Researcher: The target is the cadmium efflux system accessory protein from Bacilli, with this sequence: MENISLENTTYSELEVRDSLQLFHLLRNEIRFKILCLLLNKEYNVSELEIAIQESQSAISHQLSLLKNAKLVKSKRVGRKQYYRIYDDHIKWIIYLALSHTKERSQLN

The starting design is an 84-residue minibinder: DLEEKFQKTMDKAMALAMKAGRLLKEGGDLDEIEKILDEATKLMKKVEKEAKKAGIELGPEPIAIQLVLKTAKKKLKKAREAAQ

Where do they meet?

Modeller: The binder's first helix lies against target Glu47, Glu49, Ile50, Ala51 and Gln53. Its third helix runs from target Leu39, Asn40 and Tyr95, past Cys36, Leu37 and Lys33, to Ile52 and Gln53. All structures and binding effects here are computed predictions, not laboratory measurements.

Researcher: What is the verdict on tyrosines in place of the binder's Lys52 and Glu61?

Modeller: Predicted to be neutral. Position 52, on the second helix, makes no lasting contact with the target either way, and Tyr61 rests against target Asn40 as the glutamate does. The starting design remains the current lead, the one each new variant builds on.

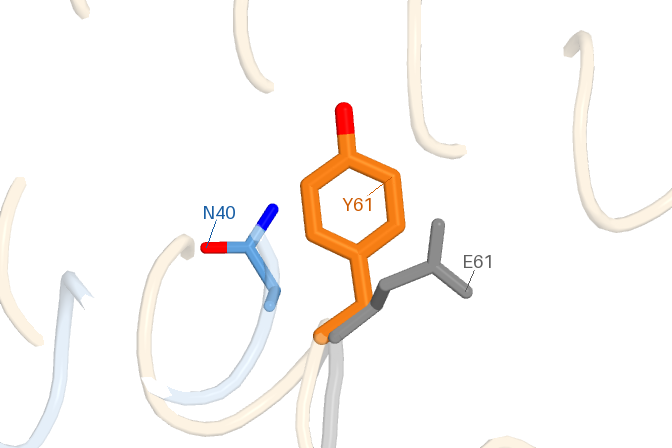
Tyrosine in place of Glu61 beside target Asn40, with the old side chain gray, the new one orange and the target blue. Here and below, any dashes link polar atoms that lie close in one sampled model; some don't hold up in repeat predictions, and the text doesn't count them.

Researcher: With valine in place of Gly21 and serine in place of Lys75, should we expect improvement?

Modeller: No, expect a steep decline. In the current lead, both binder residues hydrogen-bond to target Gln53, the glycine through a backbone bond. The variant has no reliable bound arrangement. Valine may crowd a close approach that glycine permits, but the two changes cannot be judged separately.

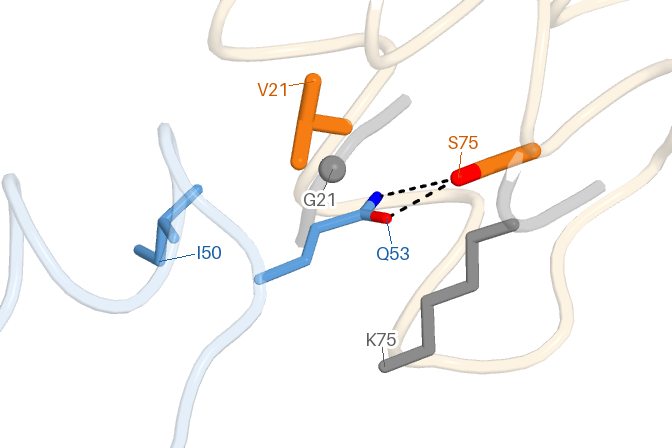
Valine in place of Gly21 and serine in place of Lys75, with target Ile50 and Gln53.

Researcher: Can you tell me whether tyrosine in place of Leu67 damages the interface?

Modeller: Yes, predicted binding suffers badly. This third-helix leucine touches target Lys33 and Leu37, while tyrosine keeps only Lys33. Binder Ala64 gains contact with target Asn40, so perhaps the larger ring fits poorly and shifts the helix.

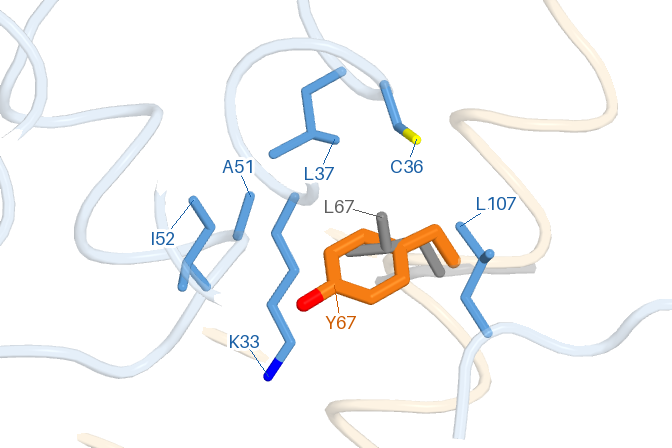
Tyrosine in place of Leu67, among target residues including Lys33, Cys36 and Leu37.

Researcher: Does isoleucine in place of Arg22, with phenylalanine in place of Val68, improve binding, or is it a liability?

Modeller: It's a severe predicted liability. Arg22 lies against target Ile50 and Val68 against target Ala51, but the variant cannot be placed with confidence. A phenyl ring may be too large for the valine's space, though the arginine's loss could also matter.

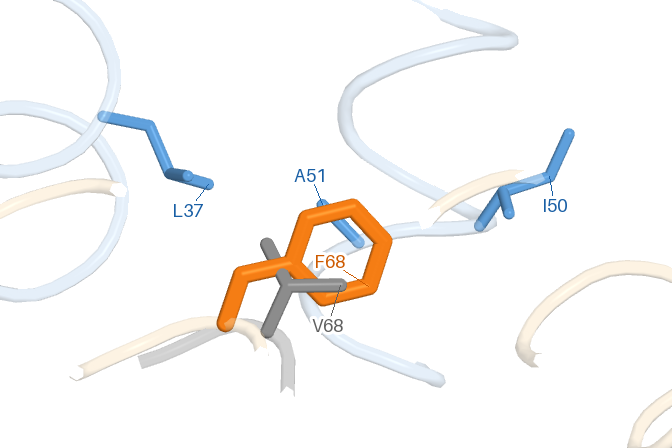
Phenylalanine in place of Val68, with target Leu37, Ile50 and Ala51.

Researcher: And the verdict on glutamine in place of Ala64?

Modeller: Beneficial, by prediction. On the third helix, alanine simply touches target Leu37. Glutamine keeps that contact and hydrogen-bonds to target Asn40 and the backbone of Cys36 and Leu37. Its amide probably helps by satisfying polar groups that a methyl cannot.

Nearby, binder Glu61 now hydrogen-bonds to target Asn40 instead of just resting on it, while binder Ile63 and Leu67 lose touch with target Tyr95 and Leu37, respectively. This variant becomes the current lead.

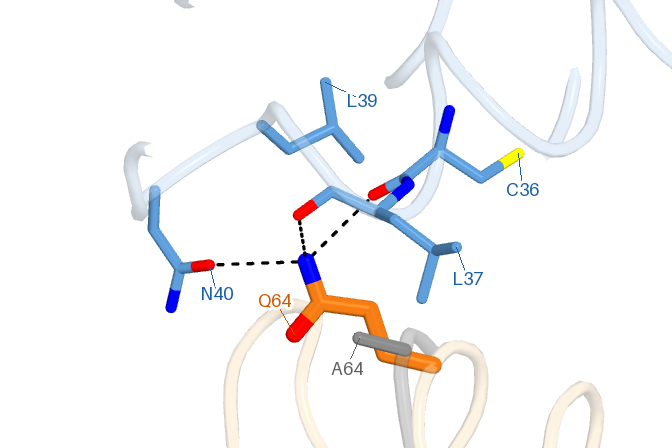
Glutamine in place of Ala64, with target Cys36, Leu37, Leu39 and Asn40.

Researcher: If we introduce arginine in place of Lys75, should the binder improve?

Modeller: No, expect no meaningful difference. In this background, either long, positive side chain leans on target Gln53 from the third helix, and arginine finds no further partner. Lys75 stays.

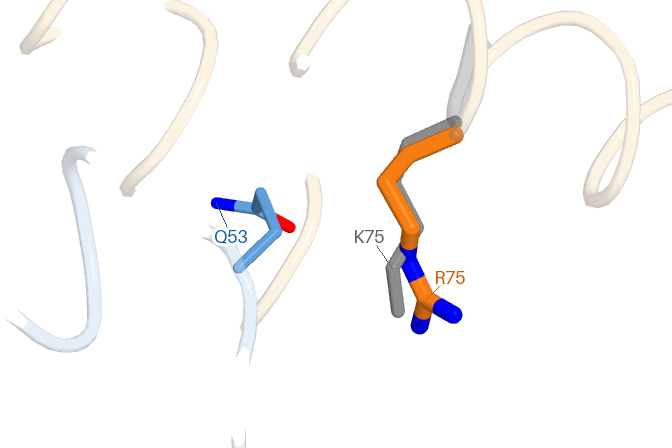
Arginine in place of Lys75, beside target Gln53.

Researcher: Do isoleucine in place of Leu67 and serine in place of Thr71 damage the interface?

Modeller: No, they are predicted to benefit binding. Ile67 keeps the leucine's contact with target Lys33 and adds Cys36. Ser71 sits against target Ile52 and Gln53 as threonine does, but also hydrogen-bonds to the Ile52 backbone. On the first helix, binder Leu24 now meets target Gln53, and binder Lys25 forms a salt bridge with target Glu49.

The reshaped side chains may let both helices settle more snugly, although neither change can take the credit alone. Both join Gln64 in the current lead.

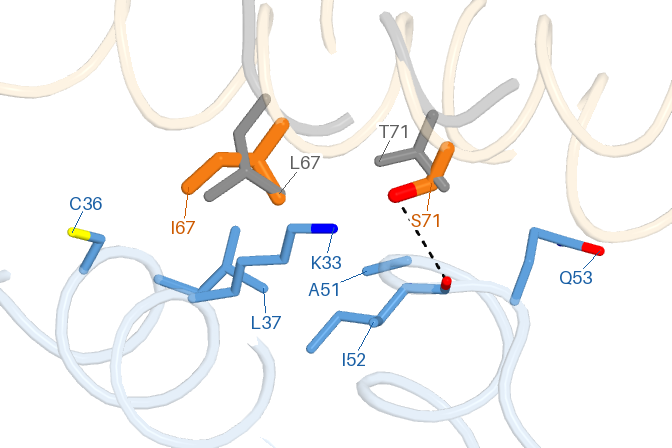
Isoleucine in place of Leu67 and serine in place of Thr71, with target residues including Lys33, Cys36, Ile52 and Gln53.

Researcher: Does alanine in place of Leu24 help, or is it a liability?

Modeller: Neither; it's modelled as neutral. Alanine only grazes target Gln53, where leucine makes fuller contact, and binder Lys25 loses a hydrogen bond to the backbone of target Glu54. Both interactions appear dispensable, but the current lead keeps Leu24.

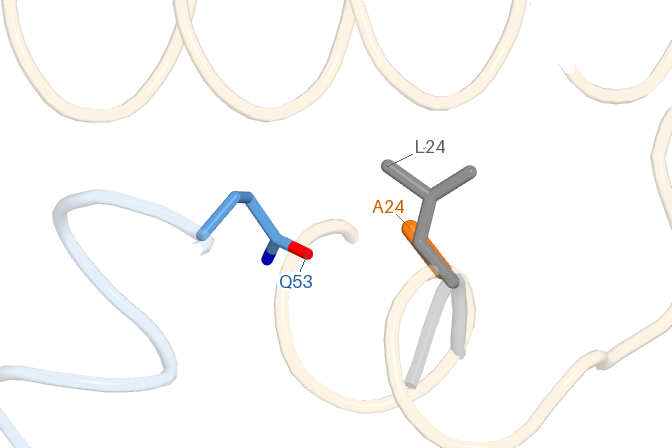
Alanine in place of Leu24, beside target Gln53.

Researcher: Your verdict on isoleucine in place of Gln64?

Modeller: Detrimental, in the prediction. Isoleucine still touches target Cys36, Leu37 and Asn40, but a hydrocarbon side chain cannot make the glutamine's hydrogen bonds. Binder Glu61 also loses its bond to Asn40. This suggests that the site rewards polar bonding beyond simply filling space.

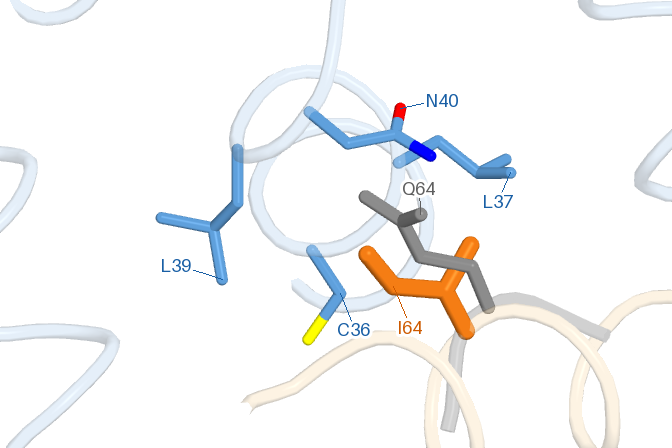
Isoleucine in place of Gln64, with target Cys36, Leu37, Leu39 and Asn40.

Researcher: Should we expect a gain from serine in place of Lys25?

Modeller: No, expect much the same binding. Serine gives up the salt bridge to target Glu49 and the bond to the Glu54 backbone, and merely brushes target Ile50 and Gln53. Those lysine interactions may be worth little because water competes for the same groups. Lys25 stays.

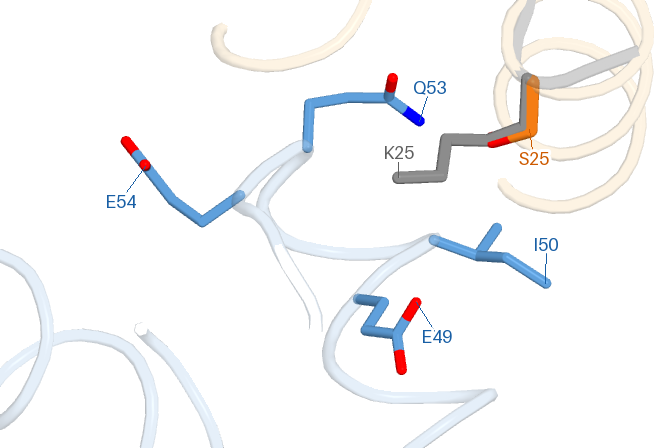
Serine in place of Lys25, with target Glu49, Ile50, Gln53 and Glu54.

Researcher: Can you say whether leucine in place of Gly21, with tryptophan in place of Val68, harms the interface?

Modeller: Yes, modelled binding suffers greatly. The small original residues meet target Gln53 and Ala51, respectively, and with these bulky replacements no convincing complex emerges. Crowding is a plausible cause, consistent with the earlier variants at these positions, but neither change is tested alone.

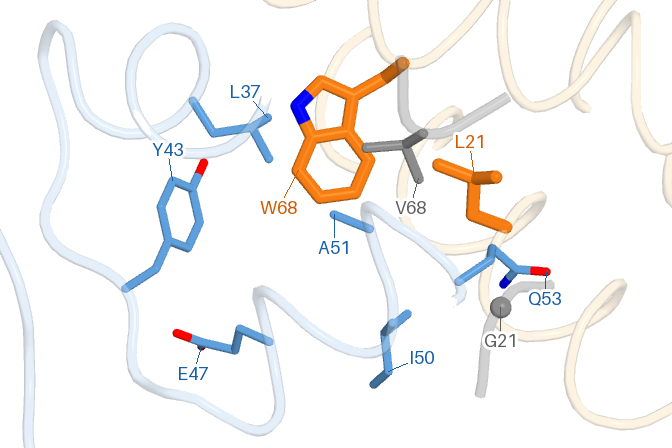
Leucine in place of Gly21 and tryptophan in place of Val68, with target residues including Leu37, Ile50, Ala51 and Gln53.

Researcher: Is lysine in place of Arg22 an improvement or a liability?

Modeller: Neither, according to the prediction. Both lie against target Ile50, presumably through the hydrocarbon stretch that they share. The current lead is unchanged.

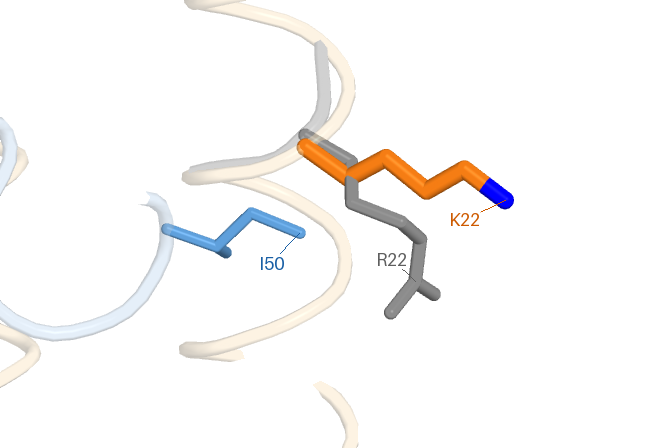
Lysine in place of Arg22, beside target Ile50.

Researcher: What is the verdict on lysine in place of Arg22 together with arginine in place of Lys25?

Modeller: Neutral, as computed. Lys22 again touches target Ile50. Arg25 preserves the salt bridge with target Glu49 and reaches Ile50, but lacks the bond to the Glu54 backbone. The positive residues seem interchangeable here, and neither change is carried forward.

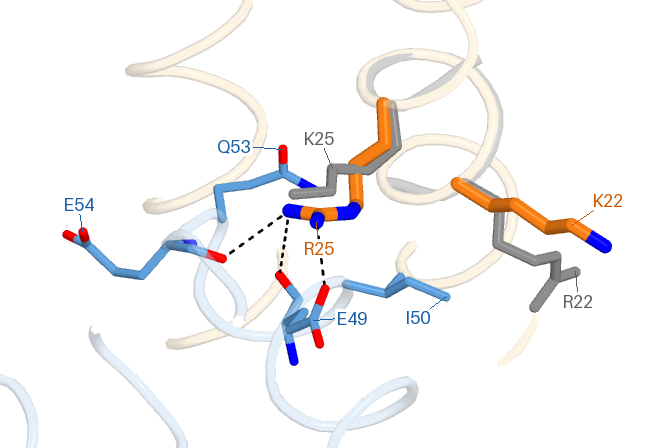
Lysine in place of Arg22 and arginine in place of Lys25, with target Glu49, Ile50, Gln53 and Glu54.

Researcher: If we put tyrosine in place of Ile67, should we expect improvement?

Modeller: No, expect a decline. Tyrosine touches target Lys33 and Cys36 just as isoleucine does, so the contacts don't explain it. Since tyrosine also fares worse than leucine, I infer that this position prefers a compact aliphatic side chain.

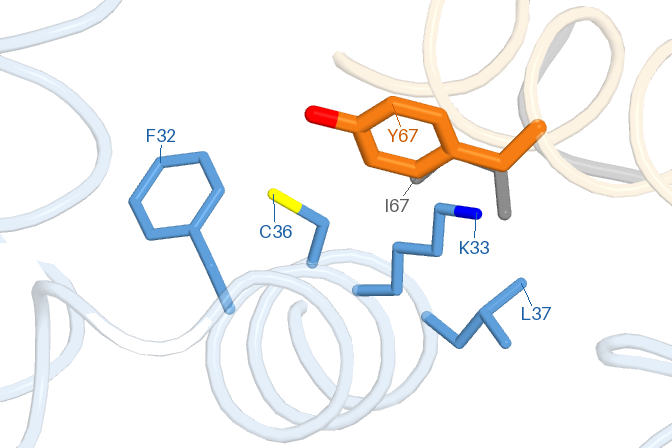
Tyrosine in place of Ile67, with target Phe32, Lys33, Cys36 and Leu37.

Researcher: Would lysine in place of Leu24 and isoleucine in place of Val68 damage the interface?

Modeller: No, binding is predicted to hold. Ile68 keeps the valine's contact with target Ala51 and extends to Leu37. Lys24 hardly reaches the leucine's partner, target Gln53, and binder Lys25 loses its bond to the backbone of target Glu54. Position 68 apparently has room for an extra carbon, though a gain and a loss could be cancelling. Neither change is kept.

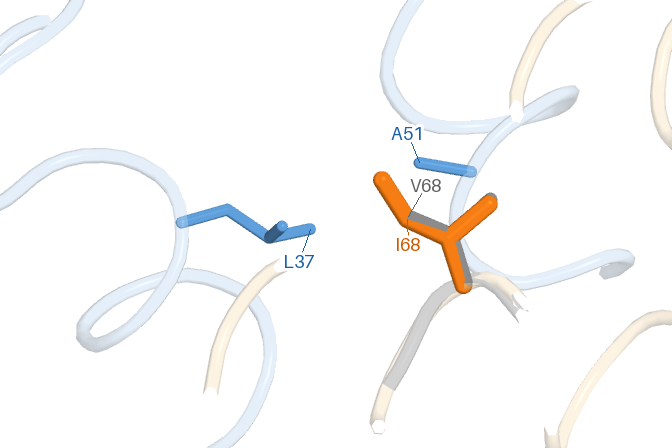
Isoleucine in place of Val68, with target Leu37 and Ala51.

Researcher: Does tyrosine in place of Met18, with glutamine in place of Glu57, help or hinder?

Modeller: The pair is a predicted liability. Met18, on the first helix, lies across target Glu47, Ile50 and Ala51. Tyrosine retains these, adding target Tyr43 and a hydrogen bond to the Glu47 backbone. In a binder loop, Gln57 loses the glutamate's faint contact with target Lys102. The contacts don't readily explain the decline, and either change could be responsible.

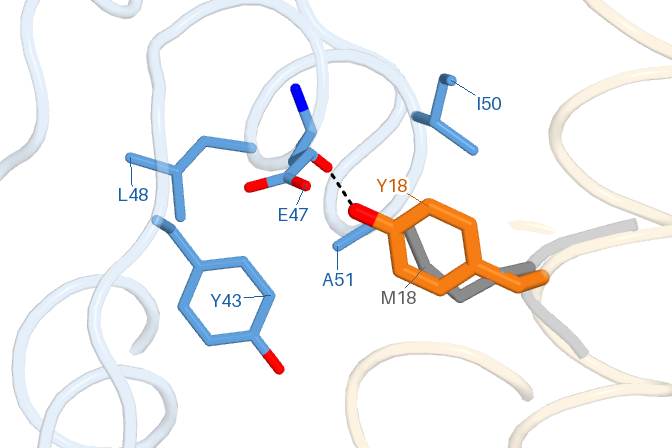
Tyrosine in place of Met18, with target residues including Tyr43, Glu47, Ile50 and Ala51.

Researcher: Your verdict on arginine in place of Met18 and tyrosine in place of Ser71?

Modeller: Predicted to be strongly detrimental, with no dependable binding position to inspect. Arginine may bring charge onto the methionine's nonpolar partners, target Ile50 and Ala51, while tyrosine may not fit where serine bonds to the backbone of target Ile52. Both explanations remain guesses.

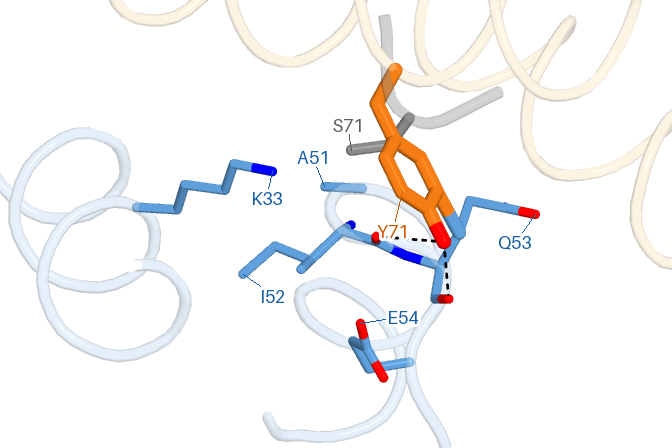
Tyrosine in place of Ser71, with target residues including Lys33, Ile52 and Gln53.

Researcher: With phenylalanine in place of Lys25 and aspartate in place of Pro60, should the binder improve?

Modeller: No, expect a large decline, and where the variant would sit is uncertain. In the current lead, Lys25 pairs with target Glu49, and Pro60, early in the third helix, rests on target Leu39 and Asn40. Since serine is tolerated at 25, losing the salt bridge is unlikely to be the whole cause. The ring's bulk or a charge beside target Leu39 could be responsible.

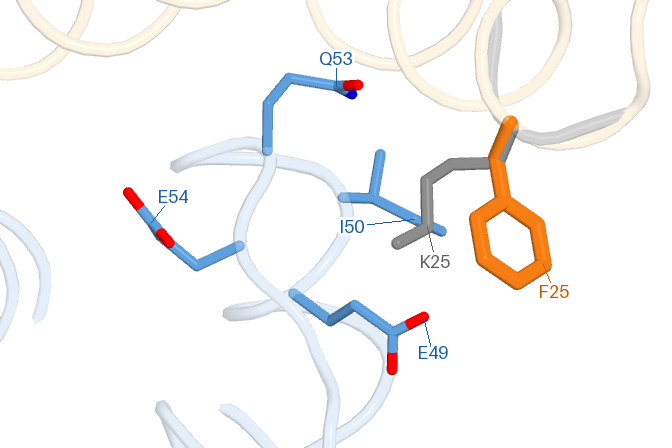
Phenylalanine in place of Lys25, overlaid on the earlier design's pose, with target Glu49, Ile50, Gln53 and Glu54.

Researcher: Which design comes out best overall?

Modeller: The one with glutamine in place of Ala64, isoleucine in place of Leu67 and serine in place of Thr71. It is predicted to bind better than the start, with a confidently modelled interface. Its sequence is: DLEEKFQKTMDKAMALAMKAGRLLKEGGDLDEIEKILDEATKLMKKVEKEAKKAGIELGPEPIQIQIVLKSAKKKLKKAREAAQ

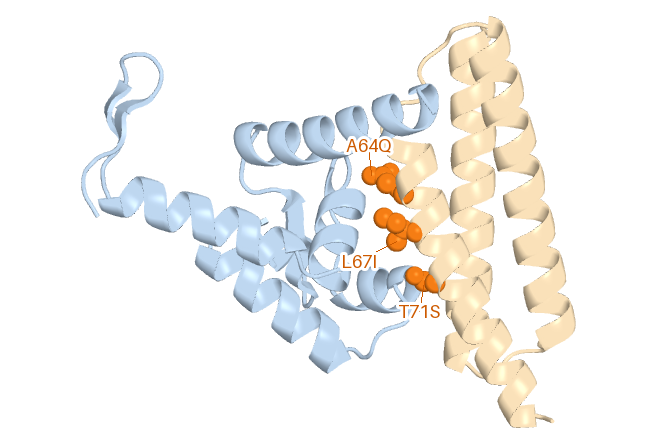
The final complex, with the target pale blue, the binder pale orange and the side chains that differ from the start as orange spheres.

Researcher: So what does this target want from a binder?

Modeller: The predictions favor a third helix that hydrogen-bonds to the target's backbone. The clearest case is binder Gln64, whose amide reaches target Cys36, Leu37 and Asn40 and which outperforms both alanine and isoleucine. Ile67 and Ser71 are favored as a pair, placing an aliphatic group against target Lys33 and Cys36 and a small hydrogen-bonding one at target Ile52.

They also favor keeping the binder's Met18, Gly21 and Pro60, with valine or isoleucine at 68, although that evidence comes from paired changes. There is more freedom elsewhere on the binder: lysine or arginine serves at 22, 25 and 75, and positions 24 and 25 tolerate small residues.

Avoid tyrosine at 67 and trading the amide at 64 for a hydrocarbon. Be wary of bulk at 21 and aromatic rings at 68 or 71, since every variant carrying one of these is predicted to fare far worse.